Engineer: The starting design is an antibody Fv against a DUF2767 family protein from Enterobacterales.

Target: MKIDVGLNDNLYDEACRLTGMCCLTMARDGEEINRAQLTVELMRLLGTCIEQVGQCPSPLLFAIEELNAGPDADAGDDGS

Starting design: VH: QVQLVQSGAEVKKPGASVKVSCKAFGYTNTYYLIHWVRQAPGQGLEWVGWIFLDFRIRRYAQKFQGRVTMTRDTSISTAYMELSRLRSDDTAVYYCARGIFGYGPDRNDYWGQGTMVTVSS VL: DIQMTQSPSSVSASVGDRVTIACQASQSVRSYLNWYQQRPGKAPQLLIYKASNLYSGVPSRFSGSGSGTDFTLTINSLQPEDFATYYCQQLSNLLVTFGGGTKLEIK

The predicted pose of the binder on its target:
């Protein structure tokens, strides 16, 4: 899925960068990389930013929302 | 200043459903989870699941898959936990608790007062 | 699922004693391990988050240590108000798990 908004080009690129950083961190730590776990890691980073700065970085929220916008987002919760 | 207030005690028969509410007060933002944790009489804490209050992202403990549904109404800052097909071993105090993810703050810092759910014939 | 084994299940100690409670995970939880205190009839209260960070307002006689699979809660100079049940909690993955609890009784 593409996001095609002019004002959000830097937002999308930063969201991708942060998502990629989380993936690399998870791989280094030996964690499984999947949509559900990546969402949790991004939410952990979001919580840290809120605690330290008092605001939600727009790219983090955007990344979390994009990862969970697709038709299969809730299906992962039900899988064992 | 941050406060979680839960709905009142419930008495249910086996086979019924129960829906417990958890209303949040004193929050300046909505970027947090609501966890549900239960405690049967004389027993330890058992995690039921969490929901991200502003989004439909949620996770349930395996034991409750298929019987629990967590929802929210963001217009009134309220989370709900519904447990169906109740049985006597579902008798417990059900707590909601705030969860914050992040470096260092991944914790349940505020807890509701608890809601006693009693399942008996 | 990550299993959390907490020991001992109960301990009796005197005011002024040093008490140590252990929590062991079935696989690494890194540092995503919290400790809670629960007094009878009350909701749990956060003591330690992310293995070793003291939550605001918690007395400095409480401390946490460990990483990976082995974690310890230590109470130095036990006080009468420390009579409670203590729980560890892991949040390293999608599924949260509590330890079975340690009931601390003051002699």
């Amino acid at each position: 899925m593409k996001i095609d908004v002019g004002l959000n080009d830097n937002l999308y690129d930063e969201a991708c960068r942060l998502t990629g950083m989380c993936c690399l961190t998870m791989a280094r730590d030996g964690e499984e990389i999947n949509r559900a776990q990546l969402t949790v890691e991004l939410m952990r980073l979001l919580g840290t930013c809120i605690e330290q700065v008092g605001q939600c970085p727009s790219p983090l929220l955007f990344a979390i929302e994009e990862l969970n916008a697709g038709p299969d987002a809730d299906a992962g919760d039900d899988g064992s | 200043q941050v406060q979680l207030v839960q709905s009142g005690a419930e008495v249910k028969k086996p086979g019924a459903s129960v829906k417990v509410s958890c209303k949040a007060f004193g929050y300046t933002n909505t970027y947090y989870l609501i966890h549900w944790v239960r405690q049967a009489p004389g027993q330890g804490l058992e995690w039921v699941g969490w929901i991200f209050l502003d989004f439909r992202i949620r996770r349930y403990a395996q034991k409750f898959q298929g019987r629990v549904t967590m929802t929210r109404d963001t217009s009134i800052s309220t989370a709900y936990m519904e447990l169906s097909r109740l049985r006597s071993d579902d008798t417990a105090v059900y707590y909601c608790a705030r969860g914050i993810f992040g470096y260092g703050p991944d914790r349940n810092d505020y807890w509701g007062q608890g809601t006693m759910v009693t399942v008996s014939s | 699922d990550i299993q959390m084994t907490q020991s001992p299940s109960s301990v009796s100690a005197s005011v002024g004693d040093r008490v140590t409670i252990a929590c062991q995970a079935s696989q690494s939880v890194r540092s995503y391990l919290n400790w809670y205190q629960q007094r009878p009839g009350k909701a749990p209260q956060l003591l330690i988050y992310k293995a070793s960070n003291l939550y605001s307002g918690v007395p400095s006689r409480f401390s946490g240590s460990g990483s990976g699979t082995d974690f310890t809660l230590t109470i130095n100079s036990l006080q009468p108000e420390d009579f409670a049940t203590y729980y560890c909690q892991q949040l390293s993955n999608l599924l949260v798990t509590f330890g079975g609890g340690t009931k601390l009784e003051i002699k």

How does it sit?

Analyst: It lies mainly against the target's helices. HC and LC mark its heavy and light chains, each numbered sequentially. HC W50, F52 and F101 gather around target M43. Target R44 forms a salt bridge with HC D106, rests against LC Y32, and hydrogen-bonds to the backbone of LC L91 and S92. Every structure and binding verdict here comes from computation rather than experiment.

Engineer: Does the HC R58G mutant bind more tightly or more loosely than the starting design?

Analyst: Neither; it is predicted to bind about as well. Glycine removes this CDR-H2 position's salt bridge to target D74. The pose shifts, and HC P105 loses touch with target E51. That bridge appears dispensable, but the substitution is not kept.

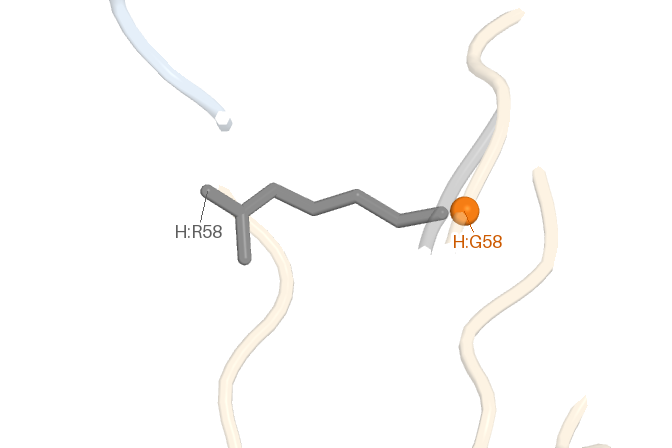
HC R58G, with the old binder laid onto the new pose, the old side chain gray and the new residue orange; target residues, blue in close-ups, are too distant to be drawn here. These views use one predicted model apiece and draw its polar contacts as dashes; the text follows the consensus of the predictions, so the two can differ.

Engineer: Is binding impaired by HC F52N?

Analyst: Yes, predicted binding is impaired. In CDR-H2, the phenylalanine lies against target M43 and L46, and a small polar amide probably suits that greasy patch poorly. The mutant cannot be placed reliably, so its contacts are unknown. Phenylalanine stays.

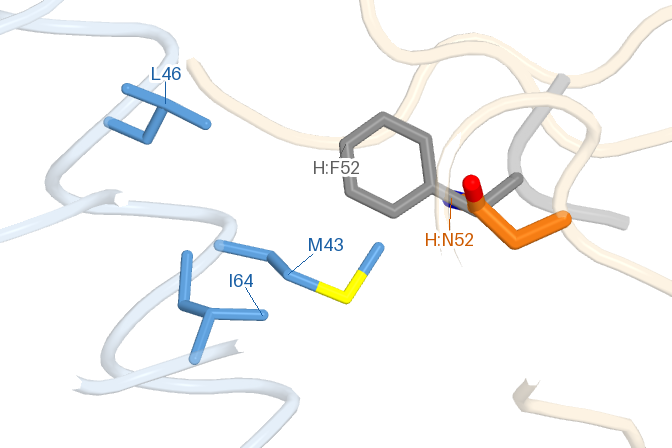
HC F52N, with target M43, L46 and I64.

Engineer: Does the LC Y32F mutant hold the target more tightly?

Analyst: Seemingly not; its modelled grip stays similar. Either ring at this CDR-L1 position rests against target R44, which suggests that the hydroxyl adds little. The starting design remains the best design so far.

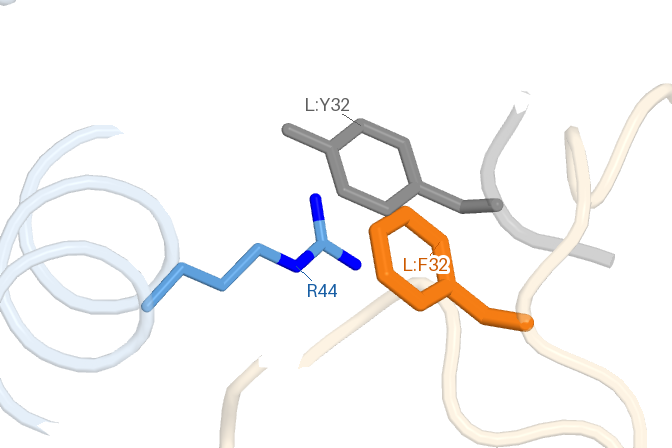
LC Y32F, with target R44.

Engineer: Suppose HC P105R is present. Does the Fv become a poorer binder?

Analyst: No, it is predicted to be a better one. Proline in CDR-H3 simply touches target E51. Arginine keeps that contact and adds a salt bridge to it, plus a hydrogen bond to the backbone of target G47. The pose shifts too, bringing HC Y103 against target E41 and taking HC Y31 off target L61. The charge pairing plausibly drives the gain, though removing proline may also relax the loop. This substitution is carried forward.

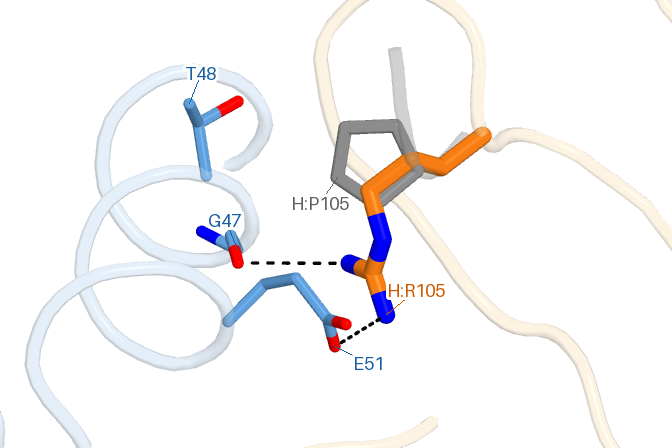
HC P105R, with target G47, T48 and E51.

Engineer: Does adding HC Y103R make binding tighter or looser?

Analyst: Neither; computed binding is about the same. This CDR-H3 tyrosine hydrogen-bonds to target E41 and lies along target E41, R44, L45 and T48. Arginine retains only the hydrogen bond from its backbone to target T48, while LC L94 gains contact with target R44. The ring seems less important than its contacts suggest, but the substitution is not kept.

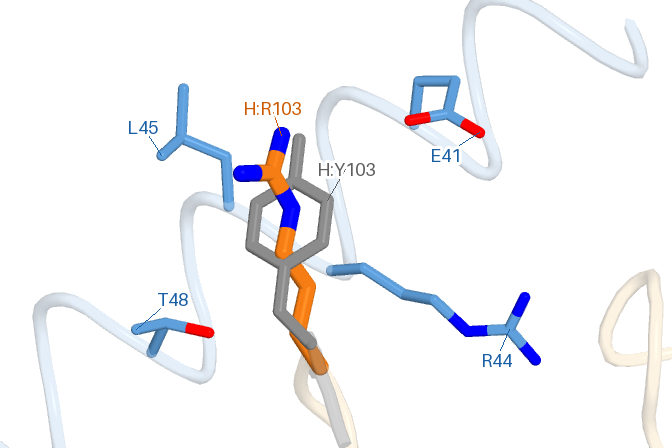
HC Y103R, with target E41, R44, L45 and T48.

Engineer: Does HC Y31M impair binding?

Analyst: No, predicted binding is preserved. Methionine in CDR-H1 touches target I50 and C56 just as tyrosine does, so a flexible nonpolar chain can apparently stand in for the ring. The best design so far is unchanged.

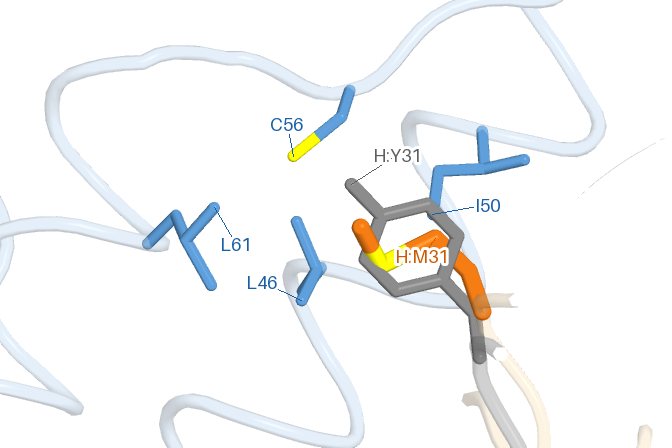
HC Y31M, with target L46, I50, C56 and L61.

Engineer: Does the LC Y32R mutant grip more tightly?

Analyst: Seemingly not; its predicted grip loosens greatly. The ring against target R44 is gone, and no dependable pose emerges to show what replaces it. Since phenylalanine is tolerated here, the likely trouble is losing the aromatic face, putting a positive charge beside another, or both. Tyrosine stays.

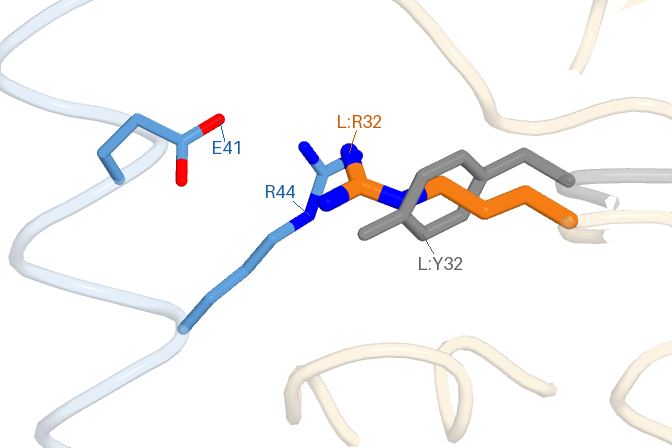
LC Y32R, with target E41 and R44.

Engineer: Suppose the design carries LC S92Y. Is it a poorer binder?

Analyst: No, it is expected to be a better one. This CDR-L3 position keeps its backbone hydrogen bond to target R44, and tyrosine adds a hydrogen bond to target E31. The longer side chain probably carries its hydroxyl to a partner that serine cannot reach. It joins HC P105R in the best design so far.

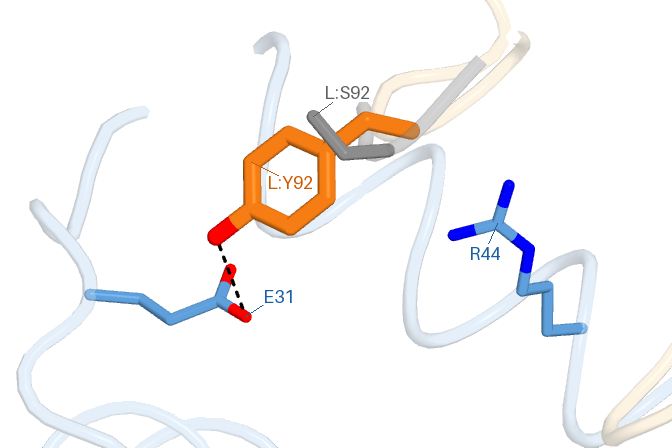
LC S92Y, with target E31 and R44.

Engineer: Against that design, does the HC F55I mutant bind more tightly or more loosely?

Analyst: Neither; modelled binding is similar. Phenylalanine in CDR-H2 touches target L61 and E65, and isoleucine touches these and target I64. Nearby, HC R56 gains contact with target D77, and HC R58 forms a salt bridge to it. The extra contacts bring no clear benefit, so phenylalanine stays.

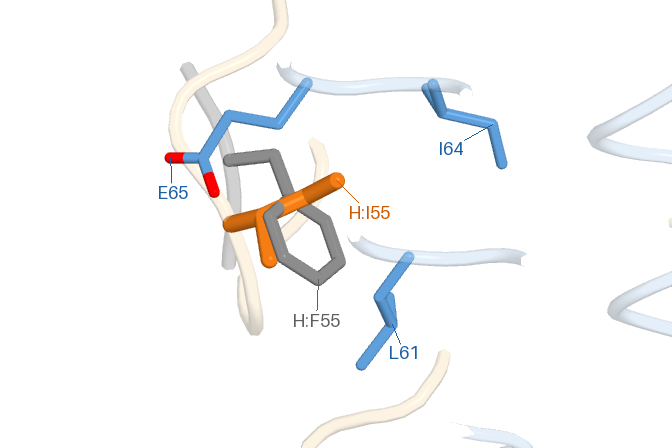
HC F55I, with target L61, I64 and E65.

Engineer: Is binding impaired by HC Y103G?

Analyst: No, it is preserved in the prediction. Glycine gives up the tyrosine's side-chain contacts but keeps the backbone hydrogen bond to target T48, and LC R30 gains contact with target E31. Tyrosine, arginine and glycine all make that bond and fare alike, suggesting that the backbone matters more here than the side chain. The substitution is not kept.

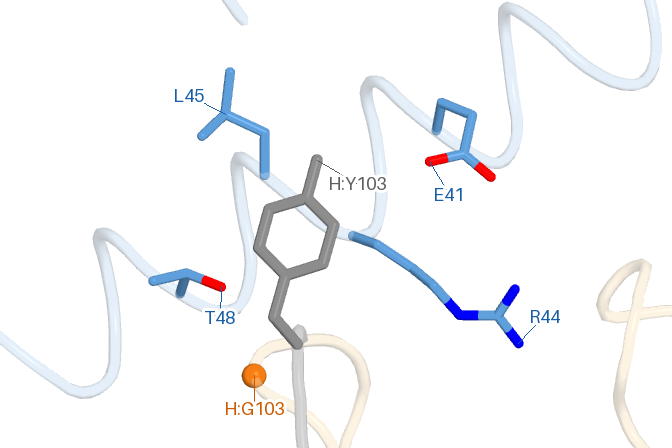
HC Y103G, with target E41, R44, L45 and T48.

Engineer: Does the LC L94F mutant hold on more tightly?

Analyst: Seemingly yes, by the prediction. Leucine in CDR-L3 touches target V40 and R44. Phenylalanine keeps both and reaches target M43, which HC I57 now contacts as well. The larger ring probably covers this nonpolar stretch of helix more fully. This mutant becomes the best design so far.

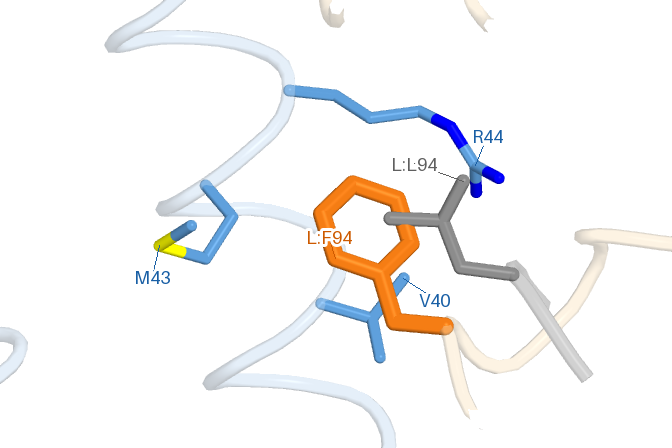
LC L94F, with target V40, M43 and R44.

Engineer: Suppose HC Y31L is added. Does that make a poorer binder?

Analyst: No, it is predicted to be about as good as before. Tyrosine and leucine both lie against target I50, Q55 and C56, and the mutant also brings HC F52 against target I50. As with methionine, nonpolar bulk seems sufficient. Tyrosine is retained.

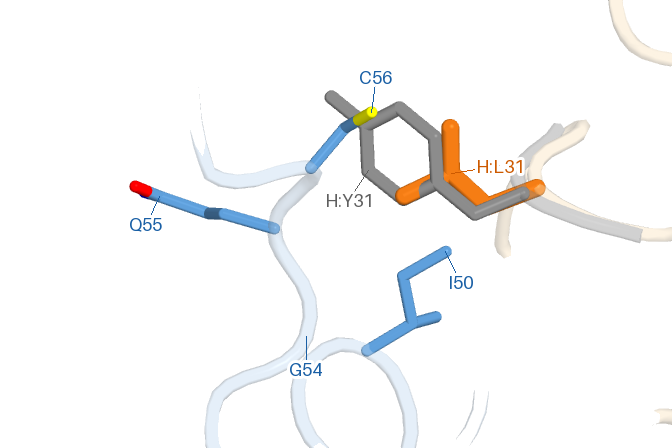
HC Y31L, with target I50, G54, Q55 and C56.

Engineer: Is binding tighter or looser with HC N29T?

Analyst: Neither; it is computed to be much the same. Neither asparagine nor threonine makes lasting contact with the target from this CDR-H1 position, which probably explains the indifference. Asparagine stays.

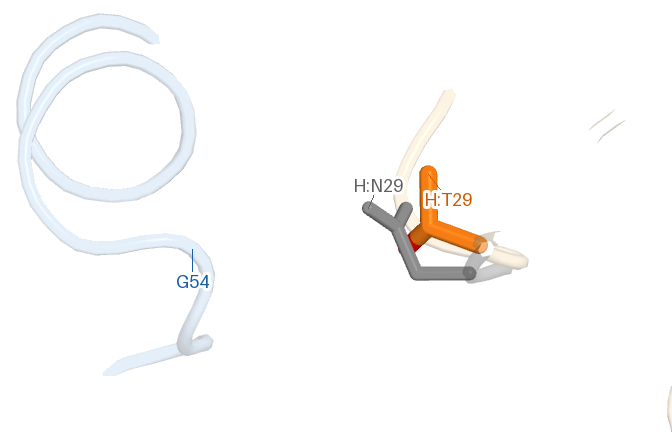
HC N29T, with target G54.

Engineer: Does LC L91A impair binding?

Analyst: Yes, predicted binding is severely impaired. Both residues make the same backbone hydrogen bond from CDR-L3 to target R44, so the contacts do not explain the loss. Leucine may support the surrounding loops from within the antibody, but that is conjecture. The substitution is not kept.

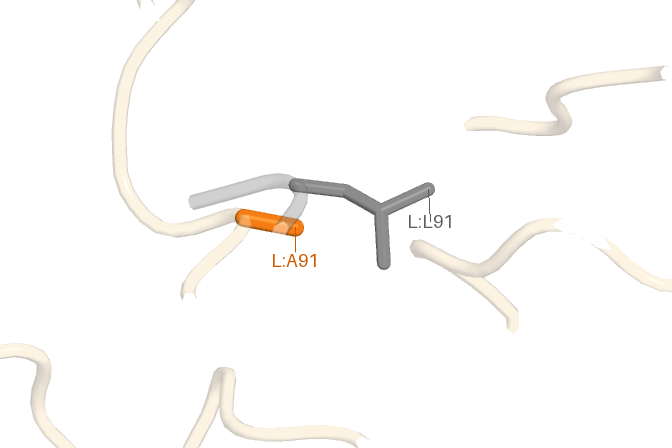
LC L91A, with no target residue near enough to be drawn.

Engineer: Does the LC F94P mutant hold the target more tightly?

Analyst: Seemingly not; its modelled grip is far looser. Proline touches target A36 and V40, giving up phenylalanine's contacts with target M43 and R44. HC I57 also leaves target M43, although HC L33 meets it and the LC Y92 backbone gains a hydrogen bond to target Q37. Shorter reach probably matters, consistent with phenylalanine outdoing leucine, and proline may also constrain CDR-L3. Phenylalanine stays.

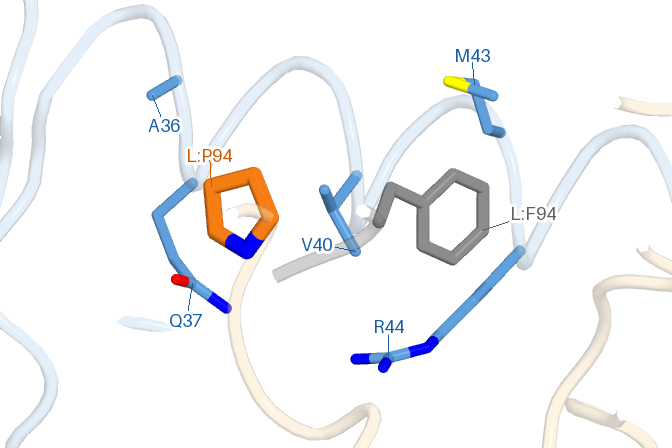
LC F94P, with target A36, Q37, V40, M43 and R44.

Engineer: Which design is best overall?

Analyst: The one carrying HC P105R, LC S92Y and LC L94F. It is predicted to bind far better than the start, and its interface is modelled with confidence.

Final design: VH: QVQLVQSGAEVKKPGASVKVSCKAFGYTNTYYLIHWVRQAPGQGLEWVGWIFLDFRIRRYAQKFQGRVTMTRDTSISTAYMELSRLRSDDTAVYYCARGIFGYGRDRNDYWGQGTMVTVSS VL: DIQMTQSPSSVSASVGDRVTIACQASQSVRSYLNWYQQRPGKAPQLLIYKASNLYSGVPSRFSGSGSGTDFTLTINSLQPEDFATYYCQQLYNFLVTFGGGTKLEIK

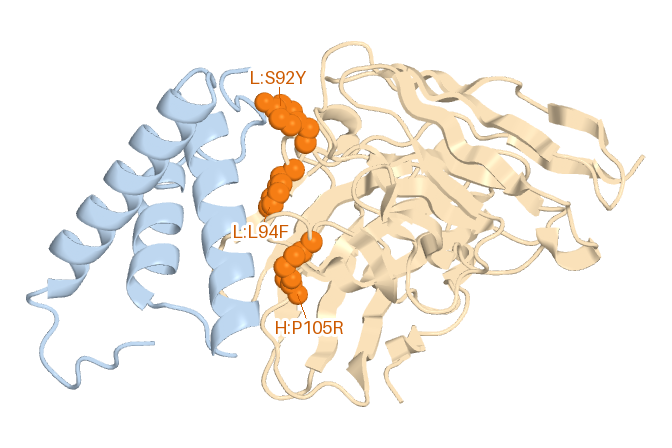
The whole final complex, with the target pale blue, the binder pale orange, and the side chains of HC R105, LC Y92 and LC F94 as orange spheres.

Engineer: What does this target want from a binder?

Analyst: The predictions favor an interface centered on target M43 and R44. Large nonpolar side chains cover the patch formed by target V40, M43 and L46, with phenylalanine preferred among the residues compared at HC 52 and LC 94. HC W50 and F101 also contact this patch, though no mutant tests them. Target R44 is held by an aromatic ring at LC 32, the backbone at LC 91 and 92, and the likewise untested HC D106.

Around that center, the predictions favor partners for the target's glutamates: arginine at HC 105 for target E51, and tyrosine at LC 92 for target E31. HC 29, 31, 55, 58 and 103 tolerate the substitutions tried without clear gain. The changes to avoid are a small polar residue at HC 52, arginine at LC 32, proline at LC 94, and trimming LC L91 to alanine, even though its contact with the target runs through the backbone.